Engineer: The target is a reactive intermediate/imine deaminase from Microbacteriaceae, and the binder is a nanobody, numbered sequentially rather than by an antibody scheme.

Target: MTMKPLFTAEAPAPGGAYSQAMLAGDYIFTAGQVGLNPQTGETPADFREEVRQALANLRSVLAEGGADLNDVVRTMCLLTDIGNFAVFNEEYAAAFGEHRPARSTFGIALAGGFTVEIEAIAYTGGR

Starting nanobody: QVQLQESGGGLVQAGGSLRLSCAASGSTSGIIAMGWYRQAPGKQRELVAAINDAGLLDYANSVKGRFTISRDNAANTVYLQMNSLKPEDTAVYYCNVQKRPYYPGYNAYWGQGTQVTVSS

Computed backbone of the complex, before any changes:
Amino acid sequence: MTMKPLFTAEAPAPGGAYSQAMLAGDYIFTAGQVGLNPQTGETPADFREEVRQALANLRSVLAEGGADLNDVVRTMCLLTDIGNFAVFNEEYAAAFGEHRPARSTFGIALAGGFTVEIEAIAYTGGR
Amino acid sequence: QVQLQESGGGLVQAGGSLRLSCAASGSTSGIIAMGWYRQAPGKQRELVAAINDAGLLDYANSVKGRFTISRDNAANTVYLQMNSLKPEDTAVYYCNVQKRPYYPGYNAYWGQGTQVTVSS
């Protein structure tokens, strides 16, 4: 089984000693994606836009491994304020459409002043 | 703070070649990725090529096979060899550097751009 780190300039560079994602066999394991714009280095002030940016970054990382959101089997969704759950869920549902990965959502402190972080596991082994 | 100096742009005929370079100076420790974006008039800035500190590469599909990115880590310099240039490659080319952040934050730095014009 081959393990391979993935890199794209279309998502934020790692802030520490980790890869944006690891490809391992038919699975892709992403790092948590935050709402940072990789071209500007800035985070949207509006929470909804921060979620959209985090989802866009997740798409970019998955695409580097040949996957998209329909290949995601699990997400972990981290919010600094669980009171934002409804807005988060609206944007999440819009991005995933009819596809429903297994999901955990919970409140937790996040590094870097971010208010949302999303990580995913994708499976491409039926393609 | 990182300052970026691009060079190597200019006017060239279709089918020709140019080599862009970008030297990073200032607080250059922690540079994770260096690369090139381009922006044609009336269009959004798009990725051309990037290389990270482990040598992994990211190319736009429109330039694969024609452009080659490389990096001199000792000189904190990134190069873009552009071969088989087409008129649609005409744009301002911007050097970009992504640097490991201090908490809090993420640091992306941009050059002022260098014009590449490919005539038919």

How does it sit?

Analyst: The structures and binding changes are all computed predictions, not measurements. The nanobody's A33, A50, N52, L56 and D58 gather around target F7, while framework Y37 and W110 touch target Q39. CDR3 lies across the target's loops, around A13, L36 and G112.

Engineer: Might the variant with N to T at position 52 be expected to bind more poorly?

Analyst: No; binding should be similar. Both small side chains rest against target F7, so this CDR2 contact apparently doesn't need the amide. The starting design remains the parent, the best so far.

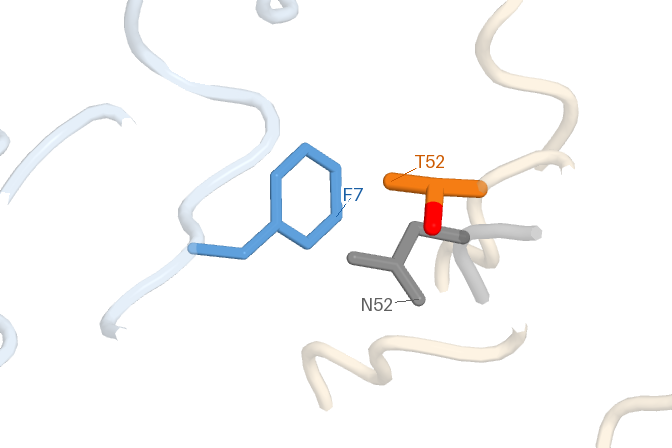
N to T at position 52 beside target F7, with the old side chain gray, the new one orange and target residues blue. Here and below, any dashes link polar atoms that lie close in one sampled model; the text counts only contacts that most of the models share.

Engineer: Does P to R at position 104 impair predicted binding?

Analyst: No, it improves it greatly. This CDR3 proline only lies against target G112. Arginine forms a salt bridge with target E50 and hydrogen bonds with T43, P44 and G113. Its length and charge probably suit this acidic, backbone-lined site, and unlike proline it has a backbone NH to donate. This becomes the parent.

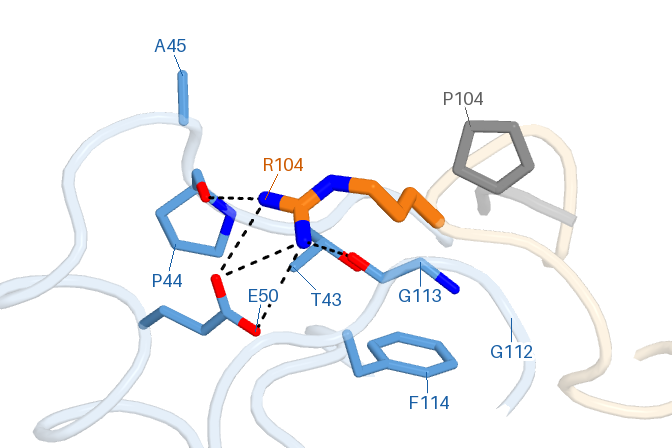
P to R at position 104 near target T43, E50 and G113, with the old binder laid onto the new pose.

Engineer: Do N to T at position 52, G to R at 105 and A to V at 108 sacrifice predicted strength?

Analyst: Yes, strength is sacrificed. In CDR3, V108 fits more closely than alanine against target T40 and G41, but R105 only grazes the surface, and binder Q98 loses its hydrogen bonds to target A9 and A13. No single replacement can be blamed, and the parent stays.

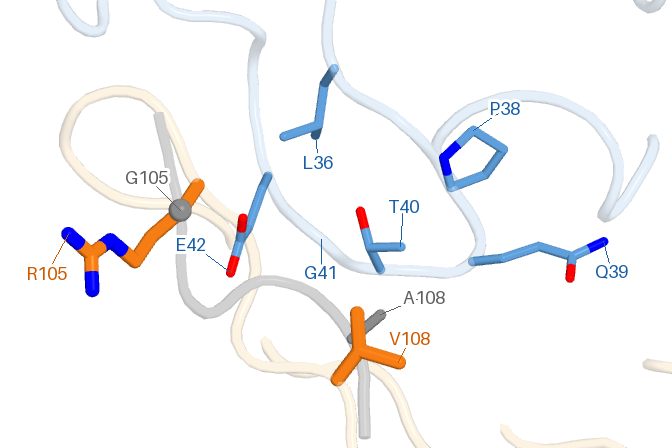
A to V at position 108 and G to R at 105, near target L36, T40 and G41.

Engineer: Consider N to V at position 52, D to Y at 58 and Q to M at 98. Do they raise, lower or preserve predicted binding?

Analyst: They lower it sharply, and the variant has no reliable placement. In the parent, binder D58 hydrogen bonds to target T8 and A9, and binder Q98 to A9 and A13. Disrupting both could explain the drop, but the new contacts are unknown. The parent stays.

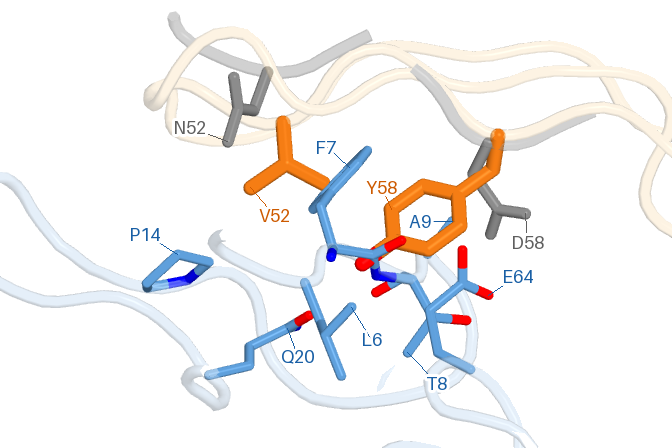
D to Y at position 58 and N to V at 52 near target F7, T8 and A9, laid onto the earlier design's pose.

Engineer: Would you expect Q to K at position 98 with G to R at 105 to loosen the hold?

Analyst: No, the predicted hold is about the same. Lysine gives up glutamine's hydrogen bonds, while R105 forms a salt bridge with target E42, which glycine only brushes. Loss and gain may cancel. Neither replacement is kept here.

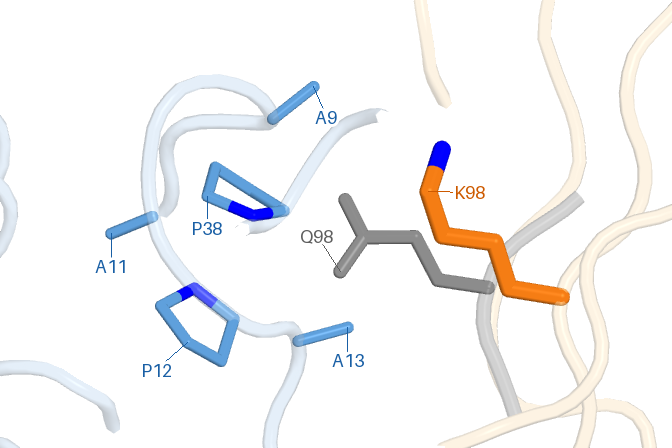
Q to K at position 98, near target A9, A13 and P38.

Engineer: Is it true that Q to K at position 98, G to R at 105 and A to V at 108 would leave binding unaffected?

Analyst: No, predicted binding rises. Only the valine separates this from the previous variant, and its larger nonpolar side chain settles against target T40. K98 and R105 make just glancing contacts, without the E42 salt bridge. Since V108 also appears in an earlier, poorer variant, its benefit seems to depend on context. All three enter the parent.

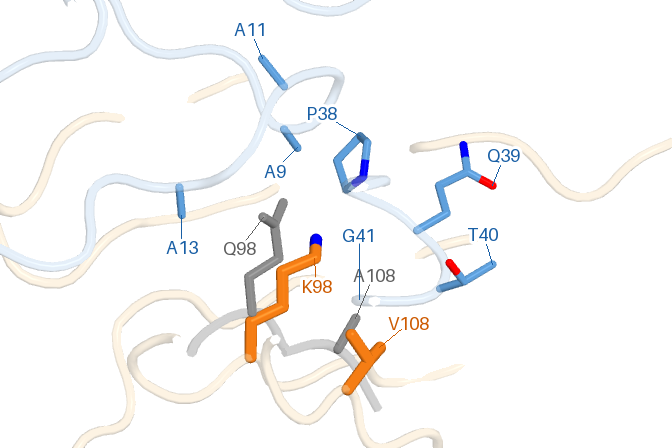
Q to K at position 98 and A to V at 108, near target A9, P38 and T40.

Engineer: Might R to G at position 104 be expected to bind more poorly?

Analyst: Yes, poorer binding is expected. Glycine loses the salt bridge to target E50 and the surrounding hydrogen bonds. Binder R105 picks up a bond to target T43, apparently too little to compensate. The parent keeps R104.

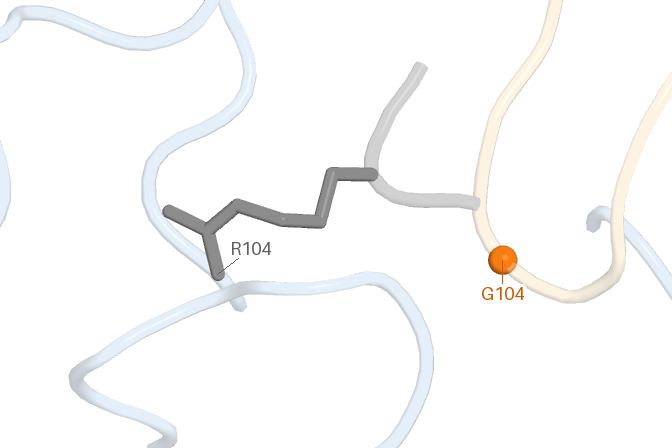
R to G at position 104, with the old binder laid onto the new pose and no target residue close enough to draw.

Engineer: Does K to W at position 98 with Y to S at 106 impair predicted binding?

Analyst: No; it is left intact. Tryptophan reaches further into the interface, touching target A9 and bonding to the P38 backbone. Serine surrenders tyrosine's packing against target P12 and P38 but keeps the backbone bond to G41. Bulk gained at one site may offset bulk lost at the other. The parent stays.

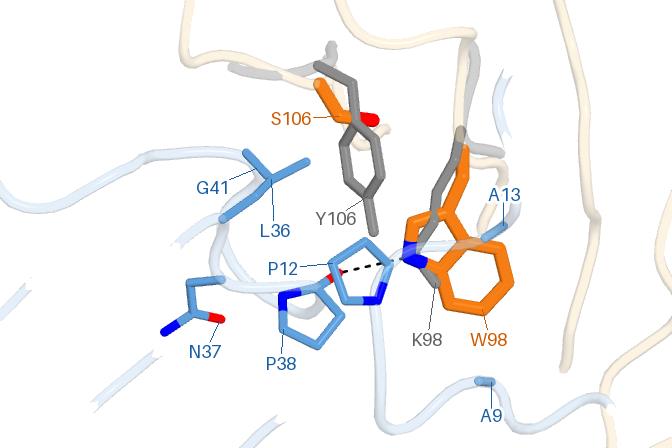
Y to S at position 106 and K to W at 98, near target A9, L36, P38 and G41.

Engineer: Do R to T at position 104 and Y to M at 106 sacrifice predicted strength?

Analyst: Yes, it falls. Methionine covers much the same target patch as tyrosine, though without its hydrogen bonds, and threonine makes no lasting contact. Losing arginine's network is the likelier cause, given the glycine result. Neither is kept.

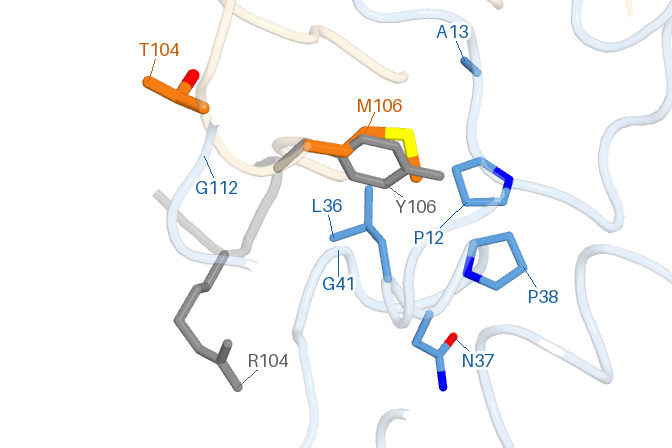
Y to M at position 106 and R to T at 104, near target P12, L36 and G112.

Engineer: Consider N to T at position 52 with R to G at 100. What happens to predicted binding?

Analyst: It rises. Threonine still meets target F7, and glycine drops arginine's contact with G15. Binder Y106 trades its contacts with target P38 for packing and a hydrogen bond at A13. Threonine alone is neutral in the starting design, so glycine may be letting CDR3 resettle, though it isn't tested separately. This becomes the parent.

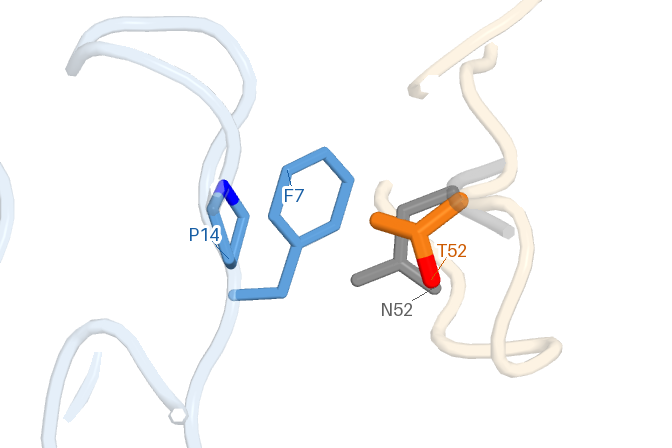
N to T at position 52, near target F7 and P14.

Engineer: Would you expect M to S at position 34, D to S at 53 and Y to R at 102 to loosen the hold?

Analyst: Yes, it is predicted to loosen. Positions 34 and 53 stay off the target, and either residue at 102 merely skims target G112, so the contacts don't explain it. The parent stays.

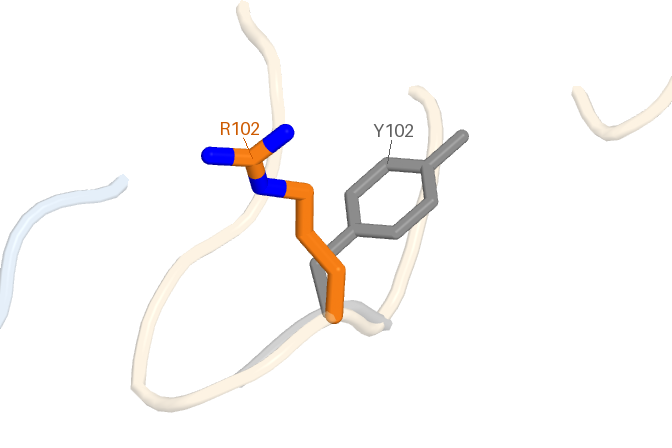
Y to R at position 102, with no target residue close enough to draw.

Engineer: Is it true that P to I at position 101 with N to D at 107 would leave binding unaffected?

Analyst: Yes, essentially unaffected in the prediction. Isoleucine loses proline's contact with target G15, and position 107 is out of contact either way. New contacts from binder Y37 to target Q39 may compensate. Neither replacement is kept.

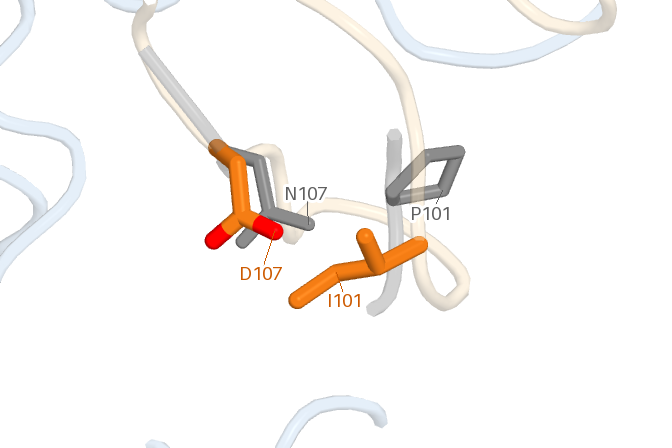
P to I at position 101 and N to D at 107, with the old binder laid onto the new pose and no target residue close enough to draw.

Engineer: Might L to N at position 56 with G to D at 100 be expected to bind more poorly?

Analyst: Yes, much poorer binding is expected. Leucine in CDR2 spans the nonpolar target residues P5 and F7, whereas polar asparagine retains only F7. Aspartate finds no partner, and binder Y106 loses target A13. Either replacement could be responsible, and the parent stays.

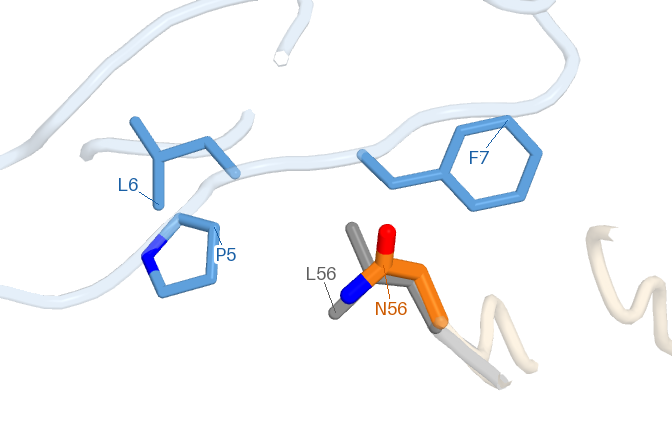
L to N at position 56, near target P5, L6 and F7.

Engineer: Do A to D at position 33, L to F at 56 and G to E at 100 impair predicted binding?

Analyst: Yes, severely. Phenylalanine keeps both of leucine's contacts, but D33 puts a charge against nonpolar target A13, and E100 only brushes G15. Binder I32 and P101 lose target G15, and binder A50 loses F7. An acid at 100 is again a suspect, though never isolated. The parent stays.

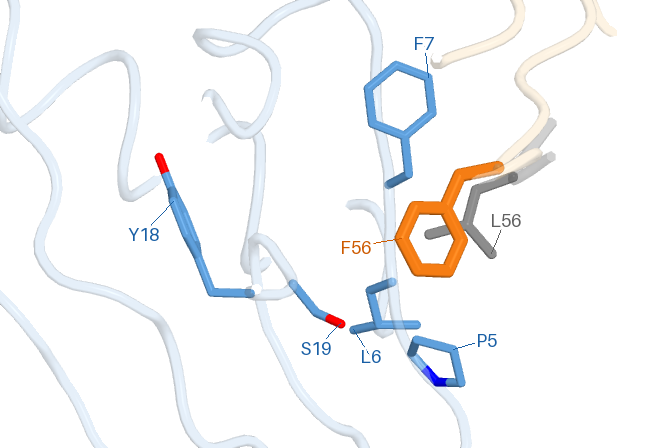
L to F at position 56, near target P5, F7 and Y18.

Engineer: Does Y to T at position 103 sacrifice predicted strength?

Analyst: Yes, a great deal. This CDR3 tyrosine lies against target G112 and G113, while threonine hardly reaches the surface. Glycines leave their backbone exposed, which probably suits a broad, flat ring. The parent keeps Y103.

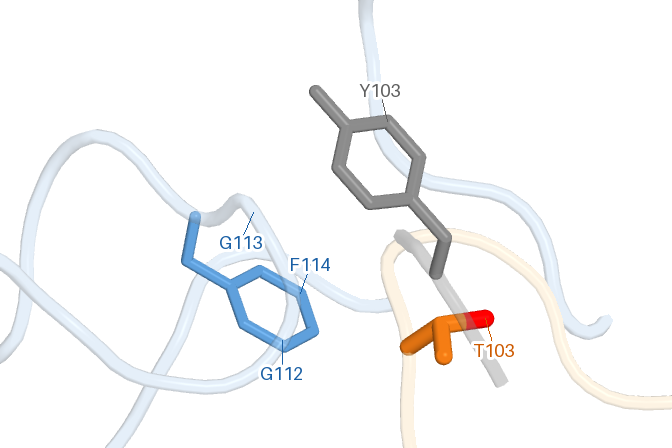
Y to T at position 103, near target G112, G113 and F114.

Engineer: Consider T to G at position 52, Y to I at 103 and R to K at 104. Where does predicted binding go?

Analyst: Down. Lysine preserves the salt bridge to target E50 but lacks arginine's bonds to the P44 and G113 backbone. Isoleucine covers only target G112, and glycine nearly lets go of F7. Each loss may contribute, and the parent stays.

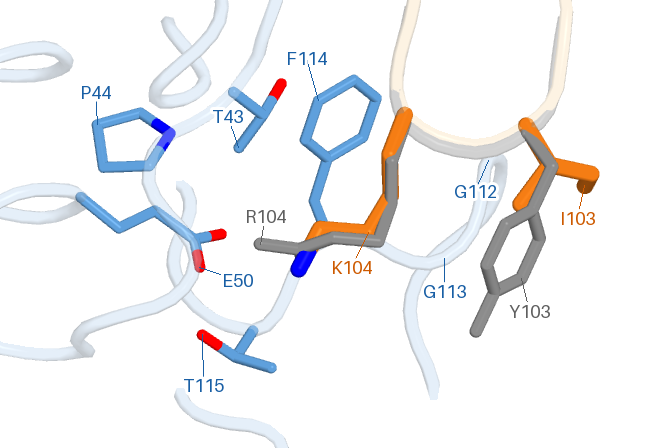
R to K at position 104 and Y to I at 103, near target T43, E50 and G112.

Engineer: Would you expect S to F at position 29 with D to S at 53 to loosen the hold?

Analyst: Yes, a looser hold is predicted. Neither the CDR1 nor the CDR2 position steadily touches the target, before or after, so the contacts offer no explanation. Serine at 53 now appears in two poorer variants, but never alone. Neither replacement is kept.

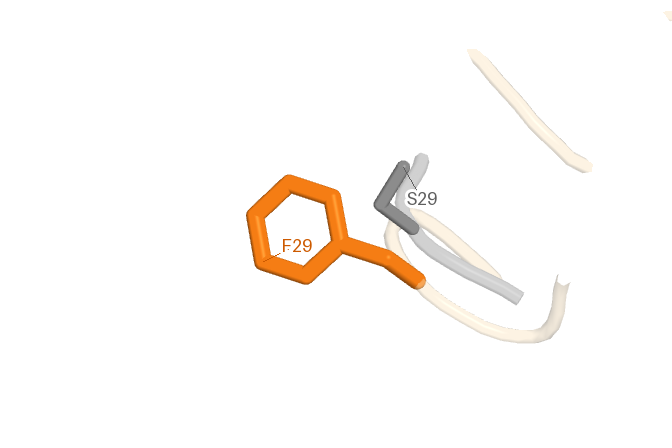
S to F at position 29, with no target residue close enough to draw.

Engineer: Is it true that K to N at position 98 with P to R at 101 would leave binding unaffected?

Analyst: No, predicted binding drops steeply. Asparagine, like lysine, hardly touches the target. Arginine exchanges proline's contact with target G15 for packing at L36 and a hydrogen bond to Y18. These contacts don't account for the drop, and losing proline alone is a weak explanation, since the isoleucine variant holds up. The parent stays.

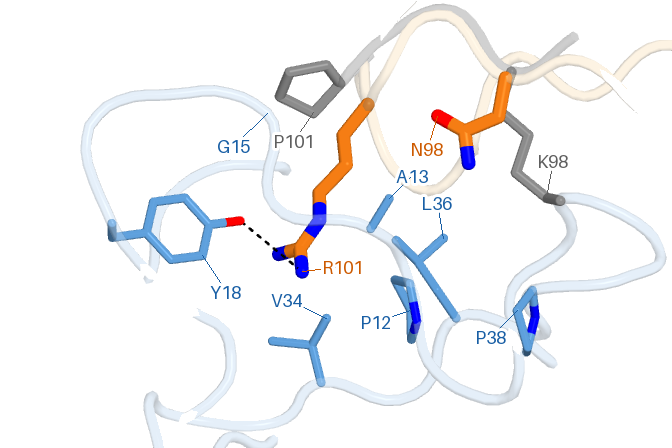
P to R at position 101 and K to N at 98, near target G15, Y18 and L36.

Engineer: Which design is best overall?

Analyst: The current parent, carrying T52, K98, G100, R104, R105 and V108. It is predicted to bind far better than the start, with a confidently modelled interface.

Final nanobody: QVQLQESGGGLVQAGGSLRLSCAASGSTSGIIAMGWYRQAPGKQRELVAAITDAGLLDYANSVKGRFTISRDNAANTVYLQMNSLKPEDTAVYYCNVKKGPYYRRYNVYWGQGTQVTVSS

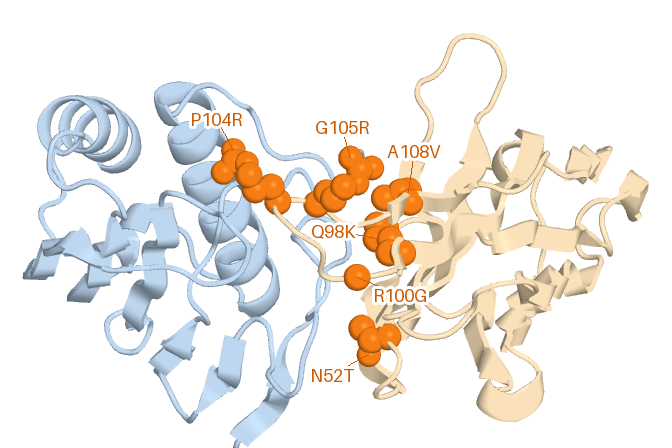
The final complex, with the target pale blue, the binder pale orange and side chains that differ from the start as orange spheres.

Engineer: What does this target want from a binder?

Analyst: The predictions most clearly favor two CDR3 residues: arginine at 104, pairing with target E50 and bonding to nearby backbone, and tyrosine at 103, covering target G112 and G113. Binder Y106 covers target P12, A13 and L36, though serine is tolerated alongside W98. In CDR2, the favored design surrounds target F7 with small residues at 50 and 52, nonpolar L56, and D58, which also bonds to the target's A9 backbone. Glycine at 100 and valine at 108 are favored in the combinations seen.

The predictions argue against small residues at 103 or 104 and, less certainly, against acids at 33 or 100. Changes away from the interface can also cost predicted binding, and extra contacts alone don't guarantee a gain.